Engineer: The target is an AMIN domain-containing protein from Sulfurospirillum, possibly a single domain of it: MEGNTFKLIDDLSFYINQNEITIFTKDTKVRDFLIADPYKVVVDFKKVNSYATRTLDFKKAPFVSATLGDHDDFYRIAILLDGHYRYDIEAFKGGYIIKLK

The starting nanobody, numbered sequentially, is: QVQLQESGGGLVQPGGSLRLSCAASGRTSGIGGEGWFRQAPGKGREFVASIFWRVDFTDYTDSVKGRFTISRDNAKNTMYLQMNNLKPEDTATYYCARASRVKDIGNPNGENHWGQGTQVTVSS

Modelled complex:
């Protein structure tokens, strides 16, 4: 059985429980939003390093994958969803919790 | 019921080291974790360090970064705090705590199971 924890890079990991995904990070979120075609929850973080593009497949519906993309002033985590959802996001000491609705 | 027991406290001179242990009973399931907190006389409980069971993620309060290291032995169900270069301001009762919800880890006001505490005294 595959676990519910996923490491993308050092100090950036995910935990999935049903319709909830937790991003473990020490970095500060700059913004978050939903895009379509395909549906993704996008979370941008204040950049402290340069990062290679990376993708992590979850295979844990409704969460399909997460892709890290490096940008000039931020890095982006795009979480691919299996359909159209609304979401809430909240901060905690270890990062951010995203709950699909 | 979860029970937590701290050990390893004591009297040490400034610059010295101690290793605290937190032995726990009860299974770890889901995405929970443990933490160390400390309380000096007349003060509230202060977060020191946290560790999660299933994710390689640790956190520390600023005043202990580089001096303290939190770790866990999953086989022994025991959490540790290695405290190096101890200073008088580290003097406190140290508590371990366990929480089953991610948002409660490192939160002194969260739904924690607490140990009994162990005294650390740093004085010349």
């Amino acid at each position: 059985m595959e676990g519910n924890t996923f490491k993308l890079i050092d100090d950036l990991s995910f935990y999935i429980n049903q319709n909830e995904i937790t991003i473990f990070t020490k970095d500060t979120k700059v913004r978050d939003f939903l895009i379509a075609d395909p549906y993704k929850v996008v979370v941008d973080f204040k950049k402290v390093n340069s990062y290679a593009t990376r993708t992590l497949d979850f295979k844990k519906a409704p969460f399909v994958s997460a892709t890290l993309g490096d940008h000039d002033d931020f890095y982006r985590i795009a979480i691919l969803l299996d359909g159209h959802y609304r979401y809430d996001i909240e901060a905690f000491k270890g990062g951010y919790i995203i709950k699909l609705k | 019921q979860v029970q937590l027991q701290e050990s390893g406290g004591g009297l040490v001179q400034p610059g010295g080291s101690l290793r605290l242990s937190c032995a726990a009973s009860g299974r770890t399931s889901g995405i929970g974790g443990e933490g160390w907190f400390r309380q000096a006389p007349g003060k509230g409980r202060e977060f020191v360090a946290s560790i999660f069971w299933r994710v390689d993620f640790t956190d520390y309060t600023d005043s202990v970064k580089g001096r303290f290291t939190i770790s866990r032995d999953n086989a022994k169900n025991t959490m540790y705090l290695q405290m190096n270069n101890l200073k008088p301001e580290d003097t406190a009762t140290y508590y371990c705590a366990r929480a089953s919800r991610v948002k409660d880890i490192g939160n002194p006001n969260g739904e924690n199971h607490w140990g009994q505490g162990t005294q650390v005294t740093v004085s010349s």

Analyst: Every structure and outcome here comes from computational prediction, and nothing is measured in a lab.

Engineer: What does V102I do? In the binder's CDR3, V102 lies against the target's F24, F92 and I97.

Analyst: Predicted binding is about the same, so the start remains our reference. Isoleucine keeps target F24 and F92 and trades I97 for Y15. This hydrophobic patch seems to accept either branched side chain.

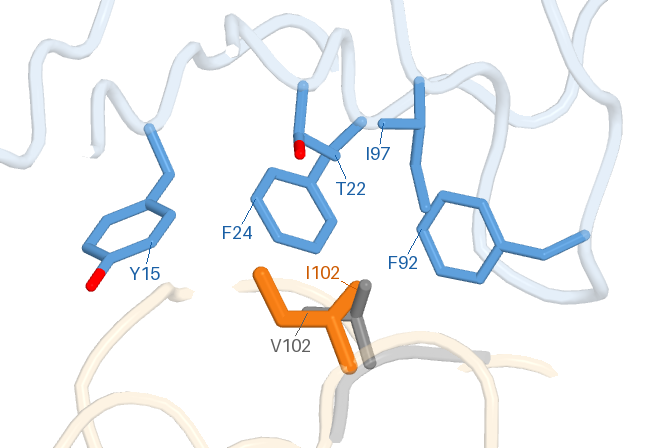
V102I near target Y15, T22, F24, F92 and I97, with the old side chain gray, the new one orange and the target blue. Dashes in these pictures mark polar contacts in a single prediction; some don't hold up in repeat predictions, and the text doesn't count them.

Engineer: And V55Y+F57L, in CDR2? V55 touches target T5 and F24, while F57 covers F24, T25, K26 and G94.

Analyst: That variant is predicted to bind worse, with no reliable placement on the target. Tyrosine may crowd its site, or leucine may cover too little, but the pair doesn't separate those effects.

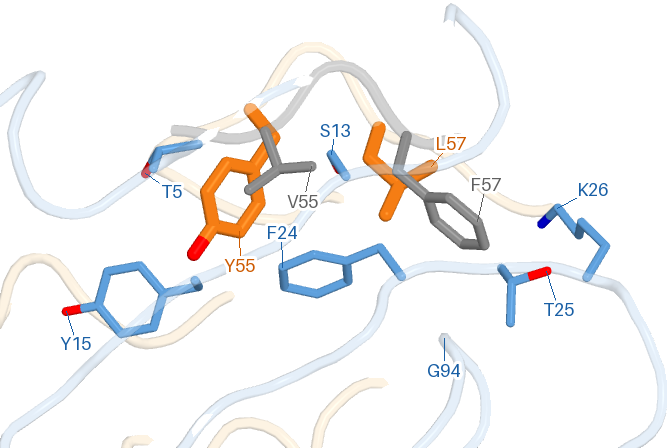
V55Y+F57L with target T5, F24, T25, K26 and G94.

Engineer: What about F57W alone, putting a larger ring at that same site?

Analyst: The model expects worse binding and cannot settle on a pose. Tryptophan may be hard to accommodate with the rest of the binder as it stands.

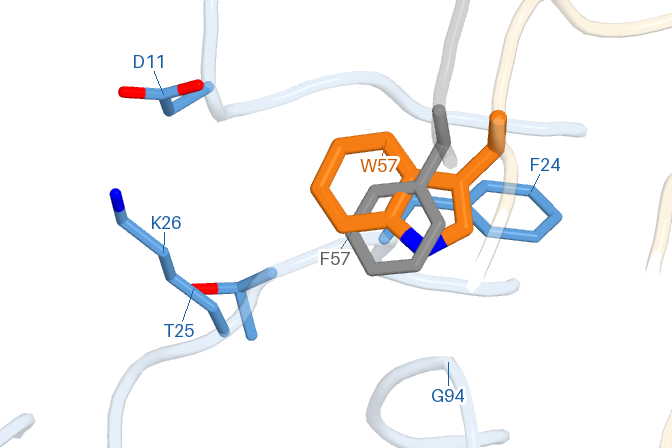
F57W beside target F24, T25, K26 and G94.

Engineer: F57Y adds only a hydroxyl to the ring that touches target F24 and K26. How does it fare?

Analyst: It too is predicted to bind worse, and its docking is uncertain. A hydroxyl is costly to bury without a partner, though no dependable contacts show that happening here.

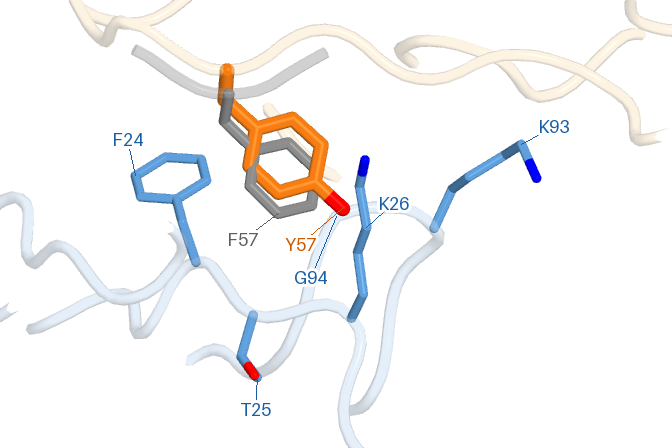
F57Y among target F24, T25, K26, K93 and G94.

Engineer: Take W53L+E111P, in CDR2 and CDR3. Neither original residue consistently touches the target.

Analyst: Predicted binding gets worse, and no convincing pose emerges. Either residue might support its loop's shape, and proline restricts the backbone, but I can't single one out. That mutation pair is dropped.

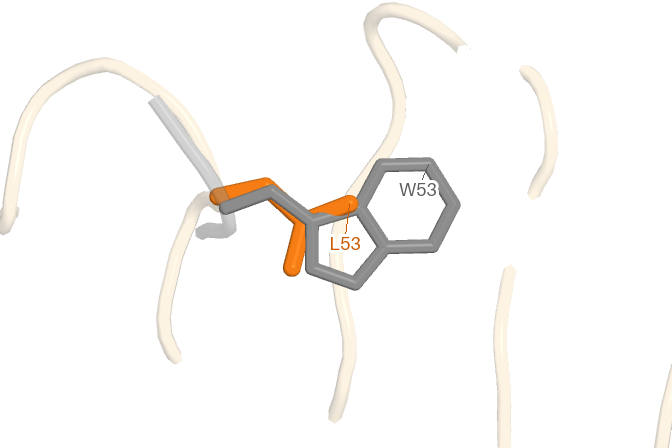
W53L, with no target residue close enough to draw.

Engineer: R54E reverses a charge in CDR2, where R54 makes a backbone hydrogen bond to target T5. What happens?

Analyst: The variant is predicted to bind better and becomes the reference. The hydrogen bond gives way to simple contact with T5. Binder F52 and V102 now reach target Y15, and V55 reaches S13. Removing arginine may let the loops settle more closely on this strand surface.

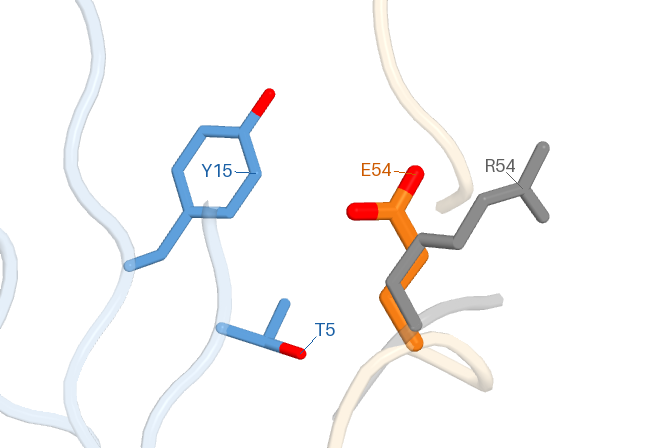
R54E next to target T5 and Y15.

Engineer: With E54 in place, what about D56G? That CDR2 aspartate has no regular partner on the target.

Analyst: There is no real change in predicted binding, so D56 stays. Glycine finds no partner either, suggesting that this side chain contributes little.

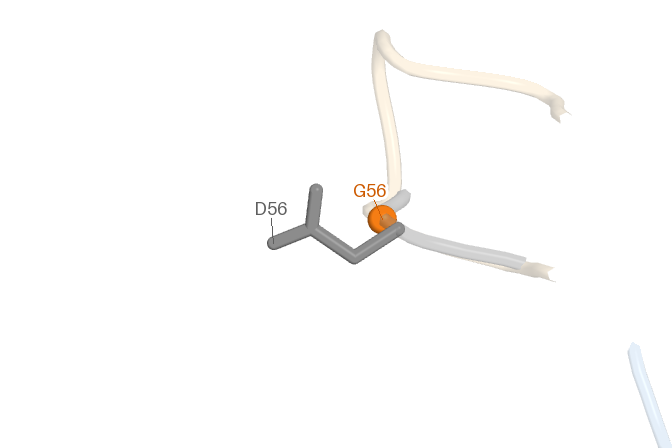
D56G, with no target residue within drawing range.

Engineer: Now F57W+V102I. Binder F57 touches target F24, T25, K26 and G94, and V102 currently touches Y15, T22, F92 and I97.

Analyst: Together they are predicted to bind better, and both carry forward. W57 lies against target F24, K93 and G94, I102 keeps valine's partners, and binder E54 gains Y15. The larger side chains may fill the interface more fully. Neither helped alone in the starting design, so the gain could depend on their pairing or on E54.

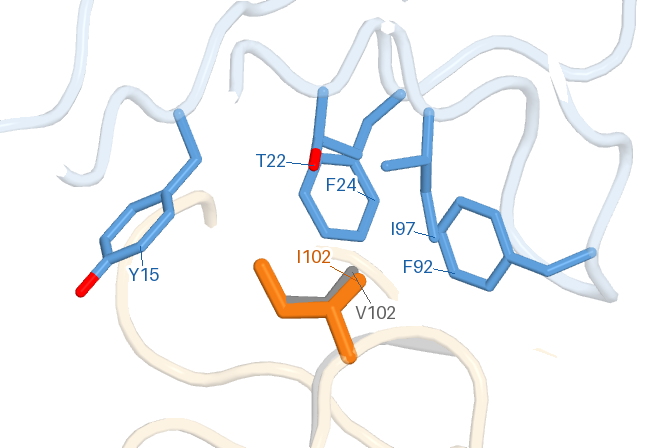
V102I, one mutation of the pair, with target Y15, T22, F24, F92 and I97.

Engineer: How about F52M+E54L? In CDR2, F52 rests on target Y15 and F24, and E54 on Y15.

Analyst: The prediction is for worse binding. M52 touches target F24, K93 and G94, while L54 touches Y15 and F24. Binder W57 leaves G94 and picks up D11, T25 and K26, and V55 loses T5 and S13. That rearrangement may outweigh the new hydrophobic contacts, whichever mutation causes it.

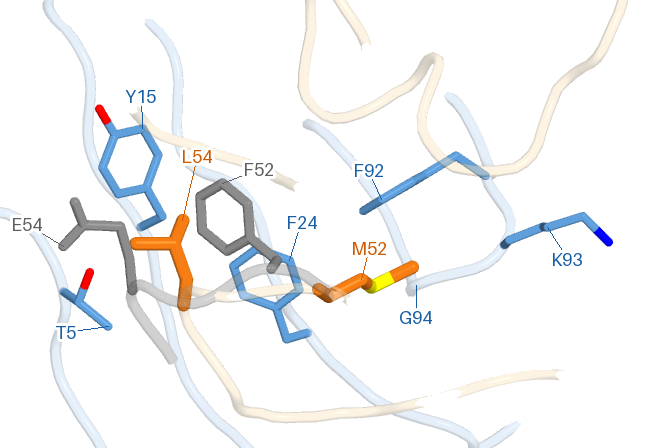
F52M+E54L with target T5, Y15, F24, K93 and G94.

Engineer: And E54W+V55P? E54 meets target Y15, and V55 meets T5, S13 and F24.

Analyst: Predicted binding holds about level, so the reference stands. The pose shifts, with W54 covering target T5, S13 and F24, and P55 keeping only F24. Binder F52 moves from Y15 toward F92, K93 and G94, and T58 loses its backbone hydrogen bond to K26. The gains and losses appear to cancel.

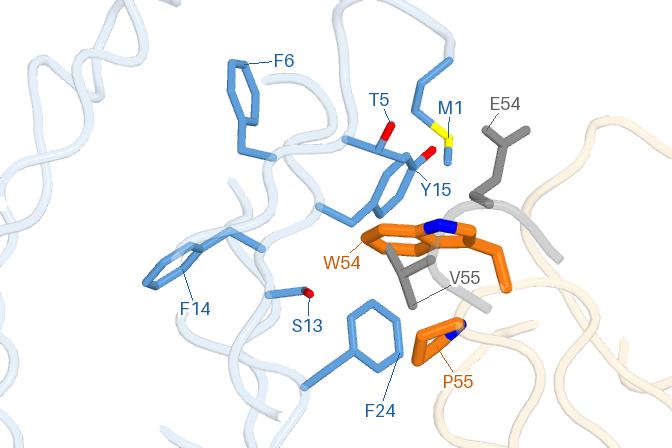
E54W+V55P with target T5, S13, Y15 and F24.

Engineer: What does N112H do? This CDR3 asparagine makes no lasting contact with the target.

Analyst: It is predicted to bind better, and H112 joins the reference. Histidine makes no lasting contact either, so the interface doesn't explain the gain. An effect on CDR3's shape is only a guess.

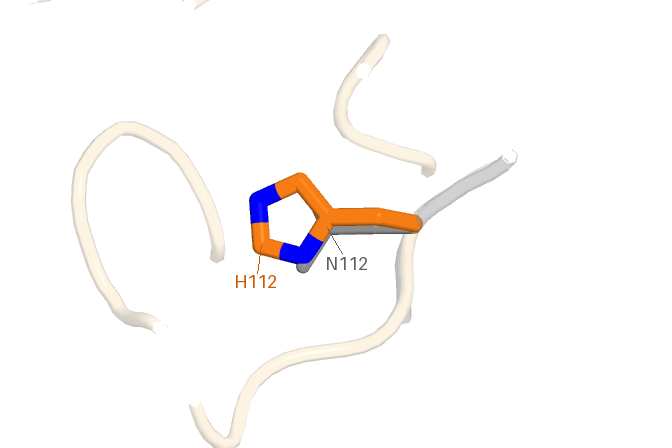
N112H, with no target residue near enough to show.

Engineer: What about D56G on this reference, where the aspartate still lacks a target partner?

Analyst: Once more, predicted binding hardly moves, and D56 is kept. Glycine stays out of contact, so this position looks tolerant in both backgrounds.

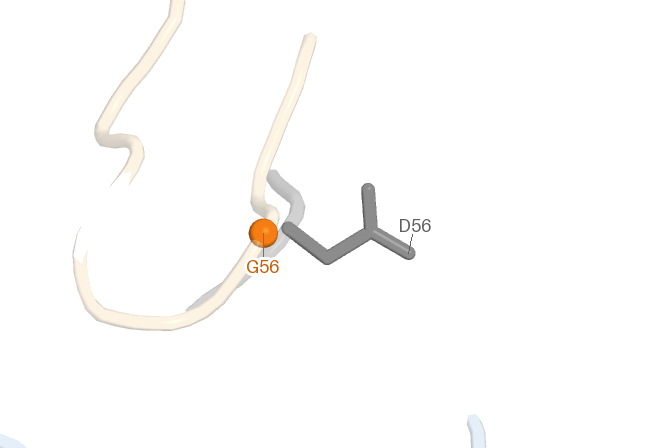
D56G, again without a target residue in range.

Engineer: E54R restores the starting arginine where glutamate now touches target Y15. What is the outcome?

Analyst: The variant is predicted to bind far worse. Yet arginine forms a salt bridge with target E2, makes the backbone hydrogen bond to T5 and touches Y15. Those contacts don't explain the drop, but both direct comparisons favor glutamate. Perhaps arginine's length or charge interferes with how the loop sits.

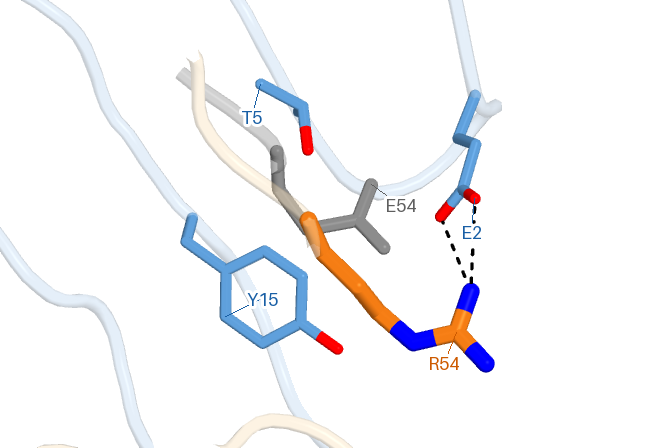
E54R beside target E2, T5 and Y15.

Engineer: And F52E, at the binder ring lying against target Y15 and F24?

Analyst: Far worse binding is predicted here, with no trustworthy pose. A carboxylate against these aromatic rings would probably lose its water without gaining a compensating charge.

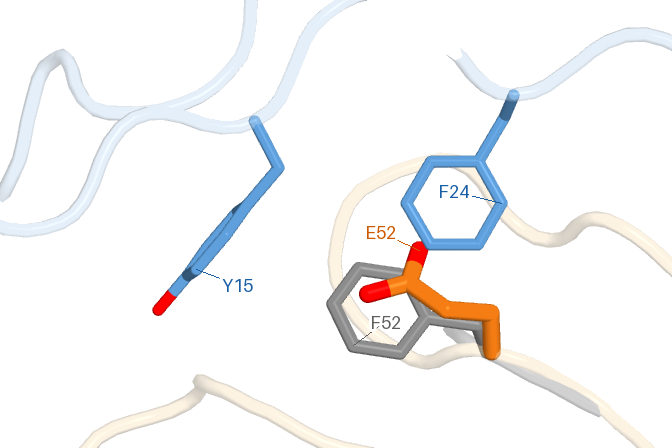
F52E laid onto the earlier design's pose, with target Y15 and F24.

Engineer: Consider D59Y+I105W. D59 in CDR2 only grazes target K26 and K93, and I105 in CDR3 contacts F92.

Analyst: This pair is predicted to bind worse. Y59 leans on target K93 and W105 still meets F92, so the added bulk finds no new partners. Losing a negative charge near two lysines may hurt, or tryptophan may fit poorly.

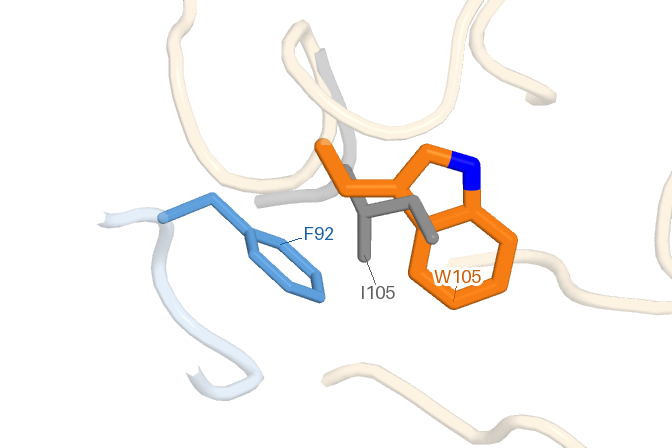
I105W, one mutation of the pair, against target F92.

Engineer: What does F52Y do to the ring's contacts with target Y15 and F24?

Analyst: Binding comes out worse in the prediction. Tyrosine keeps F24 but loses Y15. As with glutamate, a polar group seems unwelcome here, and space may be tight too.

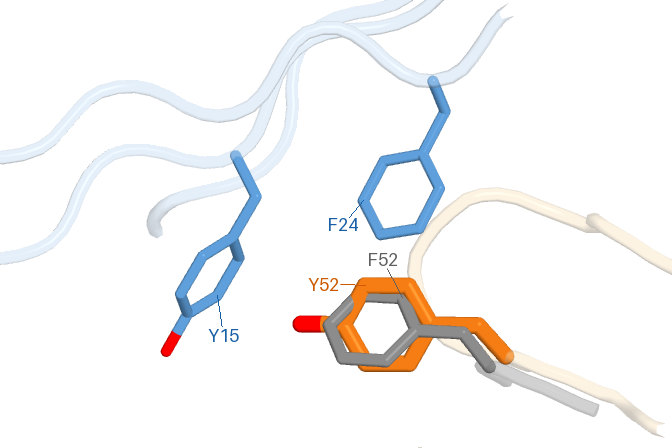
F52Y with target Y15 and F24.

Engineer: And F52V, putting a small branched side chain against those two target rings?

Analyst: It is predicted to bind better and becomes the reference. V52 touches only target F24, and binder E54 loses Y15. However, binder I31 gains F24 and D59 forms a salt bridge with K93. Tyrosine also lost Y15, so that contact alone can't decide the outcome. A compact, nonpolar residue may let its neighbors approach more closely.

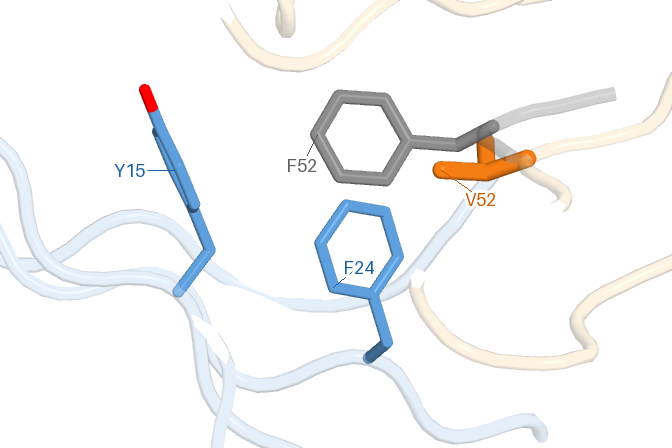
F52V with target Y15 and F24.

Engineer: Which design is best overall?

Analyst: The one carrying F52V+R54E+F57W+V102I+N112H. It is predicted to bind far better than the start, with a confidently modelled interface.

Its sequence is: QVQLQESGGGLVQPGGSLRLSCAASGRTSGIGGEGWFRQAPGKGREFVASIVWEVDWTDYTDSVKGRFTISRDNAKNTMYLQMNNLKPEDTATYYCARASRIKDIGNPNGEHHWGQGTQVTVSS

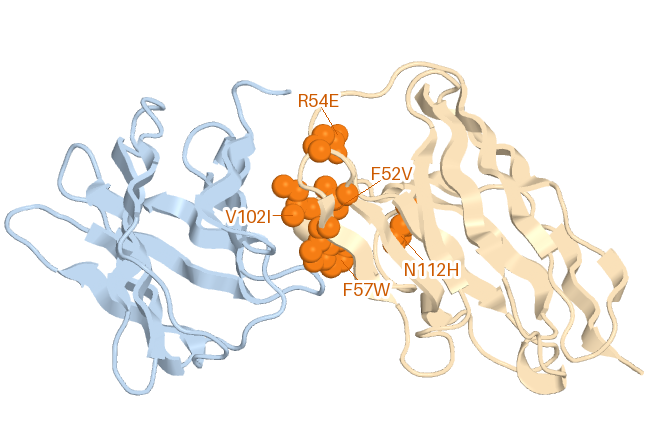
The whole final complex, with the target pale blue, the binder pale orange and side chains that differ from the start as orange spheres.

Engineer: So what does this target want from a binder?

Analyst: The predictions favor hydrophobic coverage of its Y15, F24, F92 and I97. Binder I31, V52, V55 and W57 converge on F24, with V55 also reaching T5 and S13. I31 and I102 cover Y15, I102 touches I97, and both I102 and I105 meet F92. Most are branched aliphatic residues, while tryptophan at 57 is favored only in the company of E54 and I102.

The target's loop lysines offer further anchors. K93 takes a salt bridge from binder D59 and contacts from W57 and framework F47, while K26 takes a backbone hydrogen bond from T58. The predictions also prefer glutamate at binder position 54 and histidine at 112, though neither holds a steady target contact in the final model.

They argue against arginine at 54, glutamate or tyrosine at 52, and replacing F57 on its own in the starting design. Extra bulk or an extra salt bridge is no guarantee of better predicted binding.